Side-chain replacements in a minibinder against HspQ

The target is heat shock protein HspQ from Verrucomicrobiota.

Target sequence: MTLRFEPGDLVHHRLYGYRGVVVSHDPYCMAGETWYQSNKTQPVKEQPWYHVLVHDSGGLSTYVAQSNLEPDESGVPINHPRIGCYFAAFKDGRYILNDHHSGSCSI

Starting binder sequence: SREERALRNFVRFLARIARRLLPGEKVDGGGFREKVAQIARDFMIENGIDPAKMSRRAFQSLIDRTMEVLRQ

Predicted structure:
Amino acid sequence: MTLRFEPGDLVHHRLYGYRGVVVSHDPYCMAGETWYQSNKTQPVKEQPWYHVLVHDSGGLSTYVAQSNLEPDESGVPINHPRIGCYFAAFKDGRYILNDHHSGSCSI
Amino acid sequence: SREERALRNFVRFLARIARRLLPGEKVDGGGFREKVAQIARDFMIENGIDPAKMSRRAFQSLIDRTMEVLRQ
């Protein structure tokens, strides 16, 4: 399926309603079968899946299928302790990747 | 501490999710707490937080705190 989101895009979850920012994506679900089978929603594996920093969650990140995400057009920054690990700026409702690439910070 | 702030934020986050998934349900209604606990377990598993690795006391304290937020 065609990617709907890129790193730096703001999203919200269709079911849980939380907001977040995309930090990376996979072309299909790369998670282990045990984790996938434990998911309540069980989204189609053969679609893009995203790593998301979750807004106001105490520092969570999630792995979410494209079908569970919607664009977040609020223009409001994400509150997450790891933002600076991935992004250098927030402009025009989205984050701009830093030069140090994702994952340069300890989690 | 940073850990205390993270826990407080996670509790508030769980409360927001519970309000979204249980609209119109009374907080003091029969079975409400168990529904909140199940929402928390489902969410934690889906996000790589294994609730079975958390002690029973720690999990119940998390739910008690979440219920305190929901009652406000």
């Amino acid at each position: 399926m065609t990617l709907r989101f890129e790193p730096g895009d703001l999203v919200h979850h269709r079911l849980y309603g939380y907001r977040g920012v995309v930090v990376s994506h996979d072309p299909y679900c790369m998670a282990g079968e045990t984790w996938y089978q434990s998911n309540k929603t069980q989204p189609v594996k053969e679609q893009p899946w995203y790593h998301v920093l979750v807004h106001d969650s105490g520092g969570l990140s999630t792995y979410v299928a494209q079908s569970n995400l919607e664009p977040d057009e609020s223009g409001v920054p994400i509150n997450h302790p790891r933002i600076g690990c991935y992004f250098a700026a927030f402009k025009d409702g989205r984050y701009i990747l830093n030069d140090h690439h994702s994952g340069s910070c300890s989690i | 501490s940073r850990e205390e702030r993270a826990l407080r934020n996670f509790v508030r986050f769980l409360a927001r999710i519970a309000r979204r998934l249980l609209p119109g349900e009374k907080v003091d209604g029969g079975g409400f707490r168990e529904k909140v606990a199940q929402i928390a377990r489902d969410f934690m598993i889906e996000n790589g937080i294994d609730p079975a690795k958390m002690s029973r006391r720690a999990f119940q304290s998390l739910i008690d705190r979440t219920m305190e937020v929901l009652r406000q």

Every structure and binding outcome here is a computed prediction, not a measurement.

The first mutant combines Asn9→Gln in the binder's first helix with Phe43→Leu in its second, and the predicted effect is positive. Gln9 settles against target Gly58, which asparagine only grazed. Leu43 keeps target Tyr16 but gives up the ring's contacts with Tyr18 and Leu60, while binder Glu46 trades a backbone hydrogen bond to target Trp35 for one to Thr62. Both replacements enter the running best.

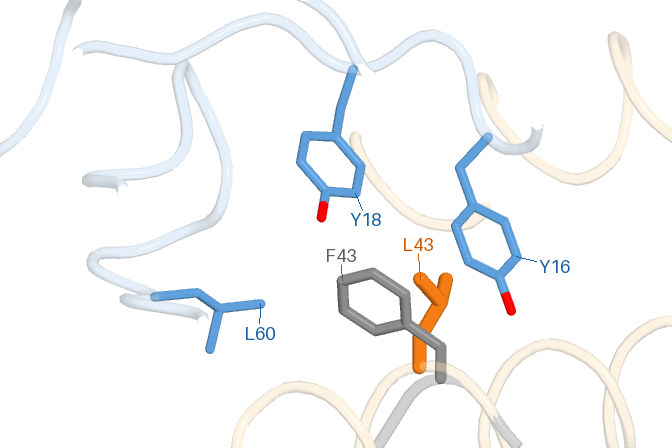
Phe43→Leu, with the old side chain in gray, the new one in orange, and target Tyr16, Tyr18 and Leu60 in blue. In every panel, a dashed line is a polar contact in that particular model; the discussion ignores those that don't recur across predictions.

Asn47→Phe, in the second helix, is computed to be favorable. Asparagine rested on target Leu60, whereas the ring spans Tyr18, Val54, Leu60 and Thr62. This largely nonpolar patch probably suits a hydrocarbon side chain better than an amide. Phe47 is carried forward.

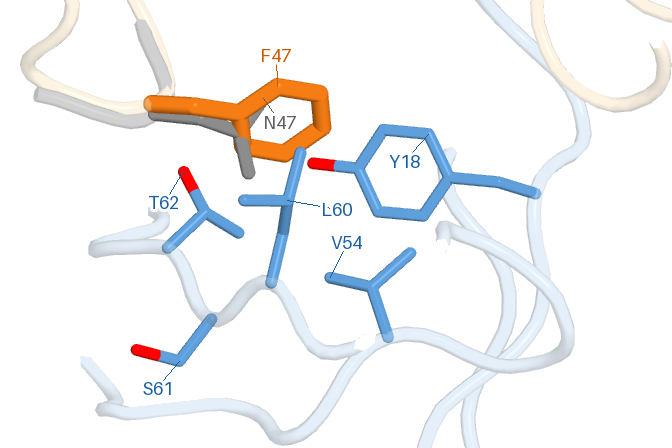
Asn47→Phe beside target Tyr18, Val54, Leu60 and Thr62.

With Phe13→Leu and Leu43→Phe, the design is expected to be a weaker binder. In the first helix, Leu13 retains target Ser57 but no longer reaches Tyr18 or Val54, and binder Arg16 loses its hydrogen bond to the backbone of target Asp56. The restored Phe43 adds contact with target Tyr18. This pair alone cannot show which replacement is responsible, and neither is kept.

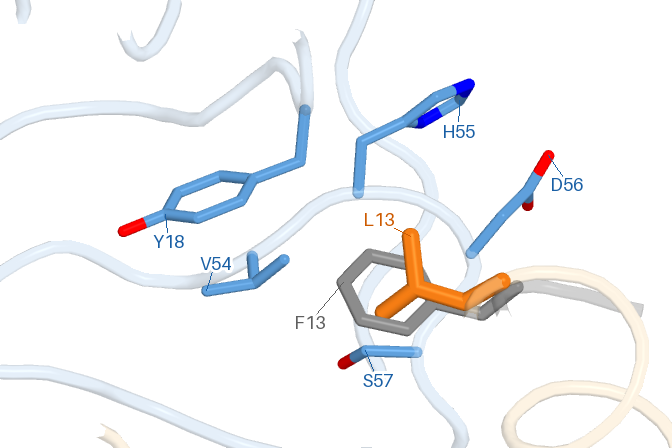
Phe13→Leu beside target Tyr18, Val54 and Ser57.

Ile17→Trp together with Phe47→Met is far less likely to bind, by the model. In the running best, Ile17 in the first helix lies against target Tyr16, and Phe47 covers the patch around target Val54. The mutant cannot be placed reliably on the target, so there are no new contacts to explain the loss.

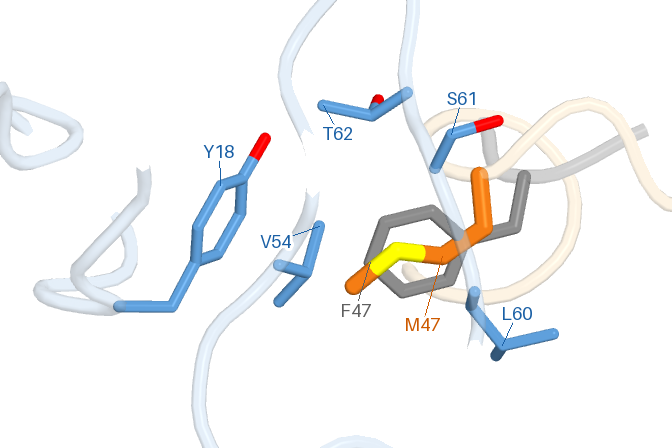
Phe47→Met with target Tyr18, Val54, Leu60 and Thr62.

Asp42→Arg, in the second helix, is inferior by the score. Aspartate forms a salt bridge with target Lys40, while arginine only lies alongside it, bringing like charges together, which plausibly accounts for the cost. Binder Ile45 also loses contact with target Ser38. Asp42 stays.

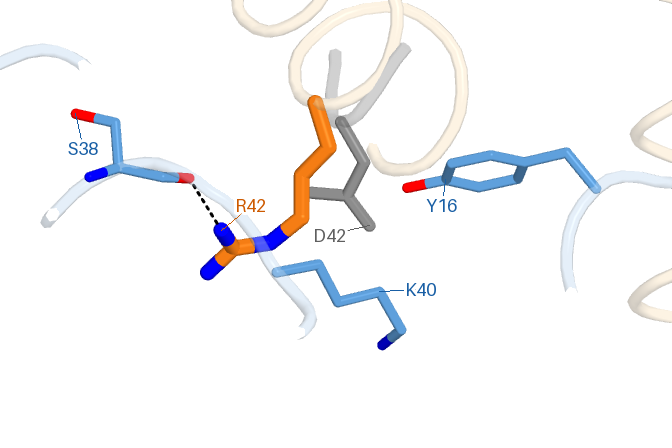
Asp42→Arg near target Tyr16, Ser38 and Lys40.

Phe13→Leu on its own leaves predicted binding about the same. The contacts with target Tyr18 and Val54 disappear again, as does the bond from binder Arg16 to target Asp56. In possible compensation, binder Glu46 meets target Tyr16 and hydrogen-bonds to Tyr18. The ring at position 13 appears dispensable, though the running best is unchanged.

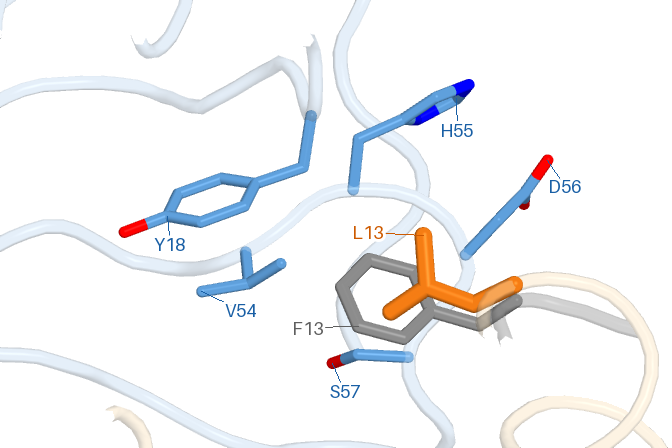
Phe13→Leu with target Tyr18, Val54, Asp56 and Ser57.

For Ile17→Ala with Ile45→Lys, the predicted effect is negative. Alanine still touches target Tyr16, but Lys45, in the second helix, only brushes target Ser38 and lacks the backbone hydrogen bond that isoleucine made to Trp35. Binder Ala6 and Gln9 also come away from target Gly58, and binder Phe10 from target Leu60. The pair seems to loosen both helices' hold on the target and is dropped.

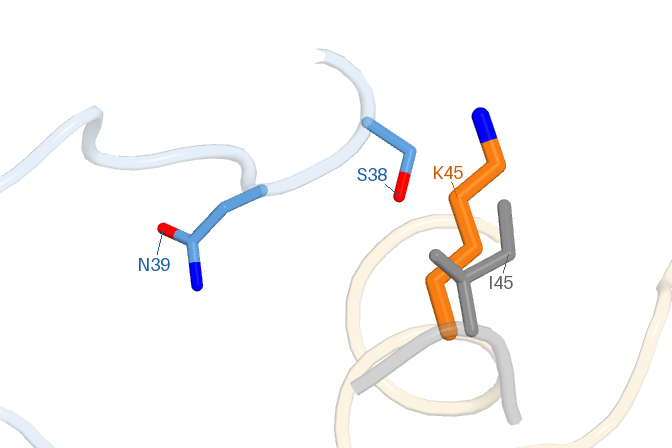
Ile45→Lys beside target Ser38 and Asn39.

Leu43→Phe alone is computed to be strongly unfavorable. The ring keeps target Tyr16 and adds Tyr18, but binder Phe47 loses that same Tyr18. Binder Leu21 and Ile49 also separate from target Leu15 and Leu60, respectively. A ring at 43 may crowd its neighbors out of position, which also makes it the likely source of the loss when paired with Leu13.

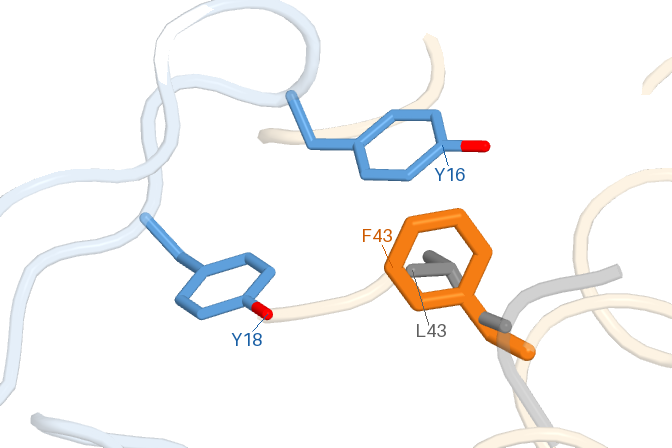
Leu43→Phe beside target Tyr16 and Tyr18.

The mutant carrying Asp42→Trp and Gly48→Arg is expected to be a weaker binder. Tryptophan leans on target Lys40 but cannot replace the salt bridge. Arg48, in the loop after the second helix, only skims target Ala31, Trp35 and Tyr63, where glycine was just as marginal. Losing the charge pair is a plausible cause, although the loop replacement may contribute.

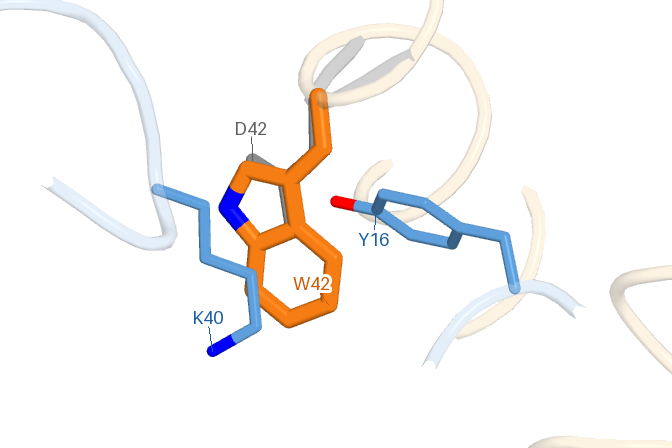
Asp42→Trp near target Tyr16 and Lys40.

Arg16→Tyr, in the first helix, is less likely to bind, by the model. Its hydrogen bond moves from the backbone of target Asp56 to that of Gly17. One turn along the helix, binder Arg20 loses its bonds to the backbone of target Arg14 and Leu15 and its contact with target Tyr16. The cost may therefore come from disturbing a neighbor.

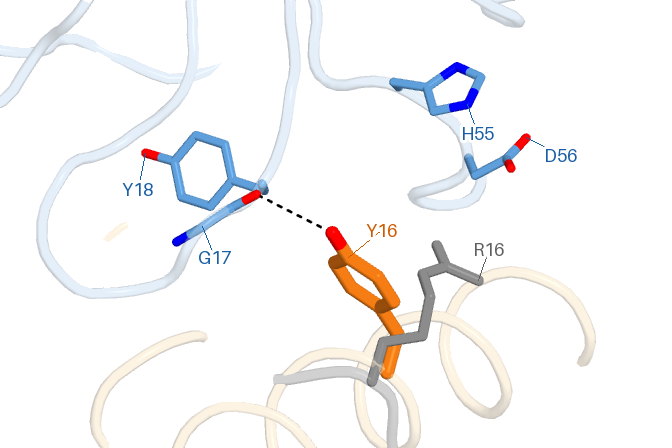
Arg16→Tyr with target Gly17, Tyr18, His55 and Asp56.

Ile49→Gly, in the binder's loop, has a negative predicted effect. Isoleucine rests against target Leu60, and glycine makes no lasting contact. With no other contact changing, the likely explanation is lost hydrophobic packing, perhaps along with a more flexible loop.

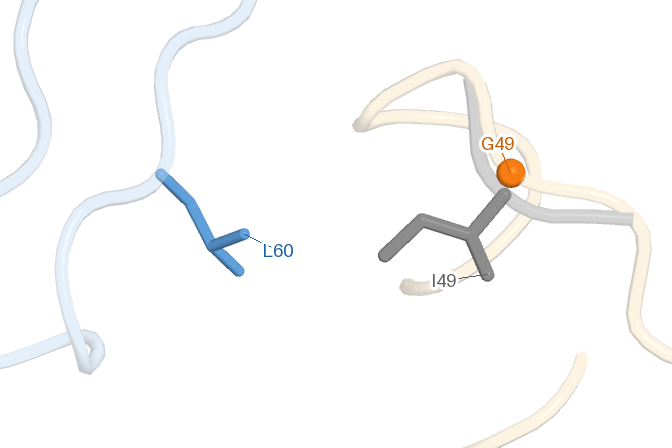
Ile49→Gly beside target Leu60.

Phe13→Leu with Ile45→Arg is about level with the running best by the score. Leu13 again holds only target Ser57. Arg45 preserves both of isoleucine's interactions, the backbone hydrogen bond to target Trp35 and the contact with Ser38. Position 45 thus appears to tolerate a positive charge when those interactions survive. The pair is not carried forward.

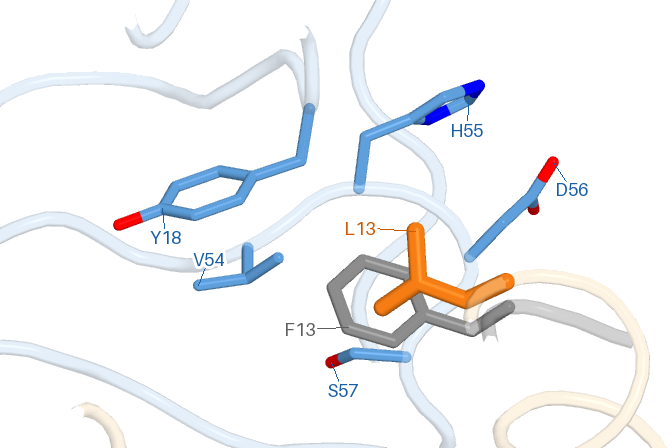
Phe13→Leu near target Tyr18, Val54 and Ser57.

Phe10→Ile and Arg20→Ala, both in the first helix, are computed to be strongly unfavorable together. Ile10 leaves target Leu60 and only grazes Ser57. Ala20 cannot supply arginine's hydrogen bonds to the backbone of target Arg14 and Leu15, and it loses Tyr16 and Gly17 too. Binder Ala6 and Ile49 also lose their contacts. Nonpolar packing and polar anchoring go at once, so their shares cannot be separated.

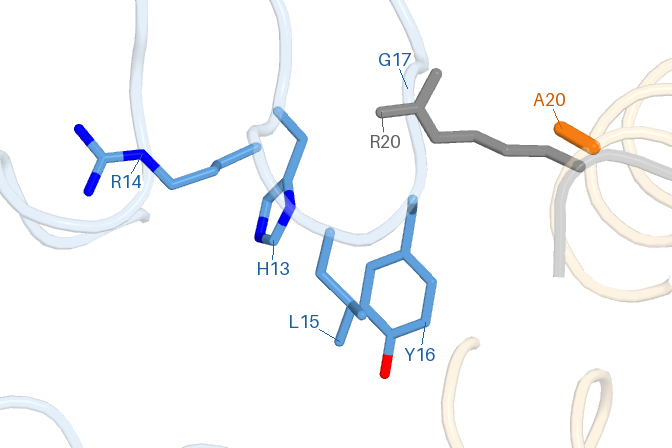
Arg20→Ala with target Arg14, Leu15, Tyr16 and Gly17.

Ile17→Val is predicted to be roughly neutral. Valine is one carbon smaller but still branched and nonpolar, and it meets target Tyr16 as isoleucine does. That extra carbon seems to matter little. The running best retains Ile17.

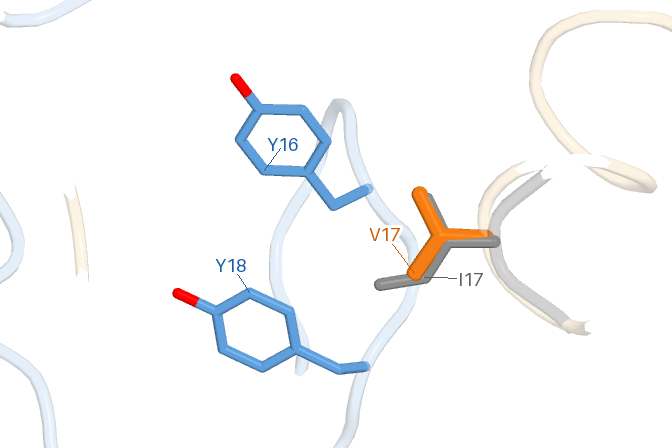
Ile17→Val beside target Tyr16 and Tyr18.

Combining Arg20→Glu with Phe47→Ile gives what is expected to be a much weaker binder. Glutamate cannot donate hydrogen bonds to the backbone carbonyls of target Arg14 and Leu15, and it hardly reaches Tyr16. Ile47 holds target Leu60 and Thr62 but loses Tyr18 and Val54. A second large loss involving Arg20 suggests that it matters, though neither mutant isolates it.

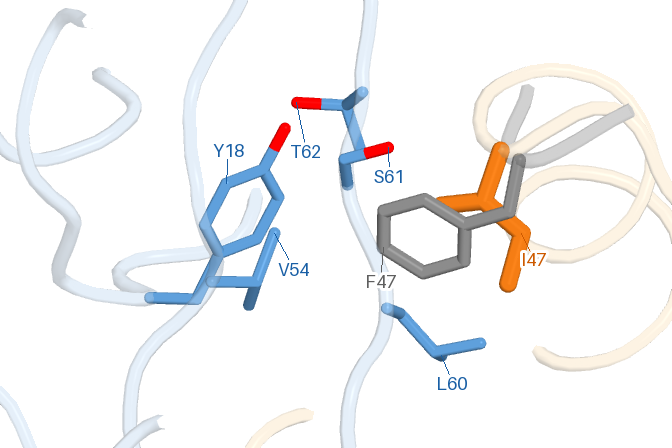
Phe47→Ile beside target Tyr18, Val54, Leu60 and Thr62.

Gln9→Ala with Phe47→Arg is far inferior by the score. Ala9 makes only glancing contact around target Gly58, and Arg47 keeps just target Leu60 out of the ring's partners. Binder Glu46 loses its backbone hydrogen bond to target Thr62, and binder Ile49 leaves target Leu60. A charge beside this nonpolar patch is probably costly, though shortening residue 9 may add to the loss.

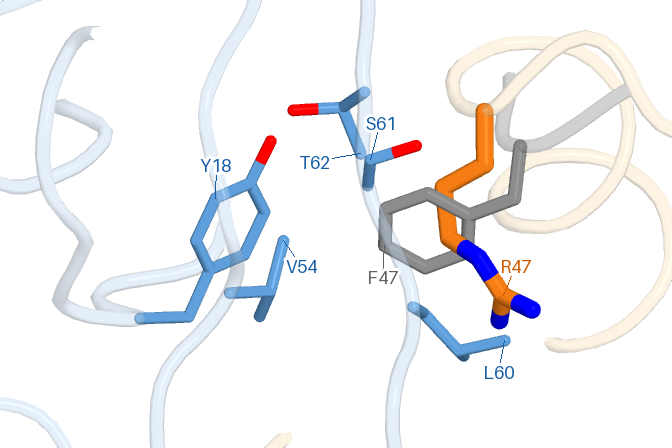
Phe47→Arg near target Tyr18, Val54, Leu60 and Thr62.

For Phe13→Asn with Glu46→Tyr, the predicted effect is strongly negative. The pair puts an amide where a ring met target Tyr18 and Val54, and a bulky ring where the second helix's glutamate hydrogen-bonded to target Asn39. The modelled complex is too uncertain to say what replaces those contacts.

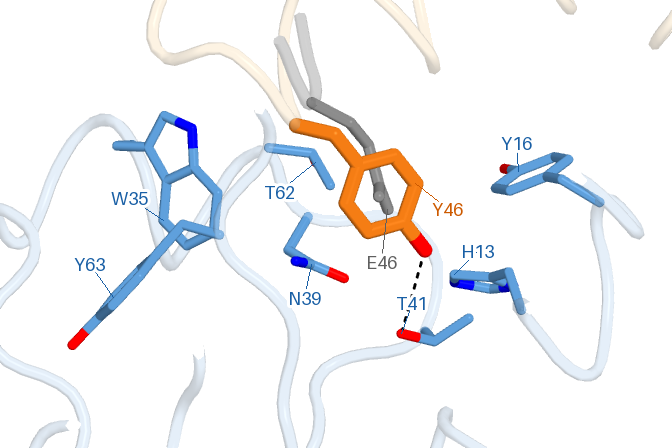
Glu46→Tyr with target His13, Tyr16, Asn39 and Thr62.

Phe13→Leu with Phe47→Ala is more likely to bind, by the model. Both positions withdraw from target Tyr18 and Val54, leaving Leu13 on target Ser57 and Ala47 on target Leu60. Binder Glu46 now hydrogen-bonds to target His13 and Tyr18, lies against Tyr16, and pairs its backbone with that of Tyr63. The gain comes even though binder Asp42 loses its salt bridge, Arg16 its hydrogen bond, and Leu43 its contact with target Tyr16.

Since Leu13 alone is neutral, Ala47 appears to make the difference, at least alongside Leu13. Its methyl group is nonpolar, like the ring that outperformed asparagine, but may leave room for Glu46 to seat more closely. Both replacements join the running best.

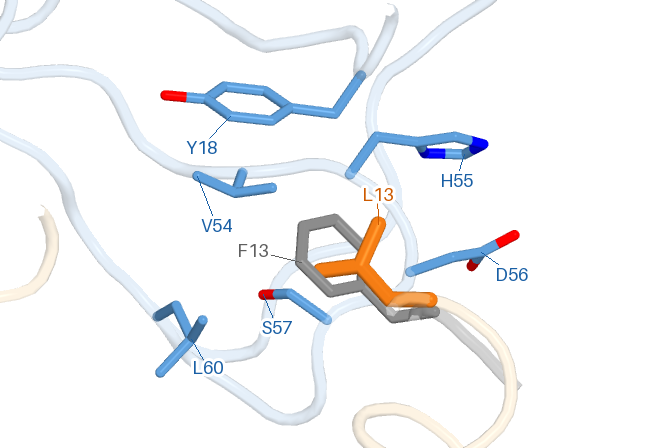
Phe13→Leu with target Tyr18, Val54, Ser57 and Leu60.

On this background, Glu46→Tyr is computed to be strongly unfavorable. Tyrosine keeps a hydrogen bond to target His13 and touches a broad surface that includes Tyr16, Tyr18, Trp35 and Val64, and binder Asp42 regains its salt bridge. However, the hydrogen bonds to target Tyr18 and the Tyr63 backbone are gone. The site seems to reward glutamate's polar fit more than added bulk, and Glu46 stays.

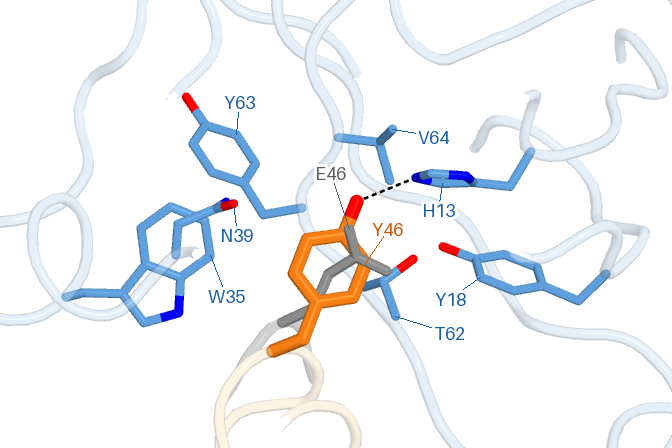
Glu46→Tyr among target His13, Tyr18, Trp35, Tyr63 and Val64.

The best design overall carries Asn9→Gln, Phe13→Leu, Phe43→Leu and Asn47→Ala, and it is expected to be a much stronger binder than the start.

Final binder sequence: SREERALRQFVRLLARIARRLLPGEKVDGGGFREKVAQIARDLMIEAGIDPAKMSRRAFQSLIDRTMEVLRQ

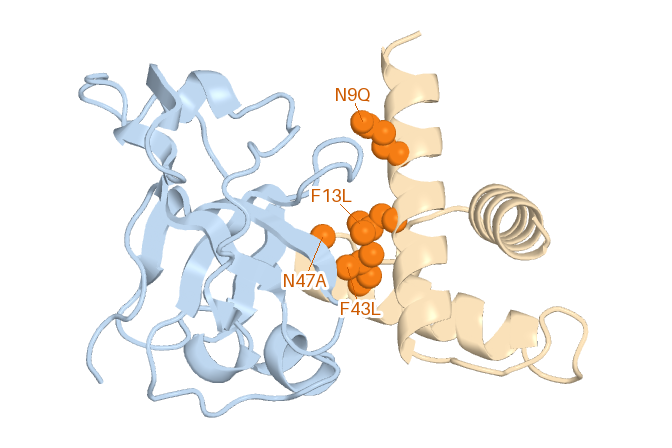
The whole final complex, with the target in pale blue, the binder in pale orange, and side chains that differ from the start as orange spheres.

Against HspQ, the predictions favor a second helix with glutamate at 46, hydrogen-bonded to target His13 and Tyr18, and modest nonpolar neighbors: leucine at 43 and, with leucine at 13, alanine at 47. Aspartate is preferred at 42, next to target Lys40, even though the salt bridge is not always present. Position 45 accepts isoleucine or arginine with the backbone bond to target Trp35 intact, and isoleucine is favored over glycine at 49.

On the first helix, the favored designs keep Arg20 against the backbone of target Arg14 and Leu15, Phe10 on target Leu60 and Gln9 at target Gly58, although the evidence for each comes from paired replacements. Isoleucine or valine at 17 serves to cover target Tyr16. The predictions argue against tyrosine at binder positions 16 and 46, phenylalanine at 43, and arginine at 42 and probably at 47. They also discourage adding bulk simply to touch more of the target when it costs a hydrogen bond or displaces a neighbor.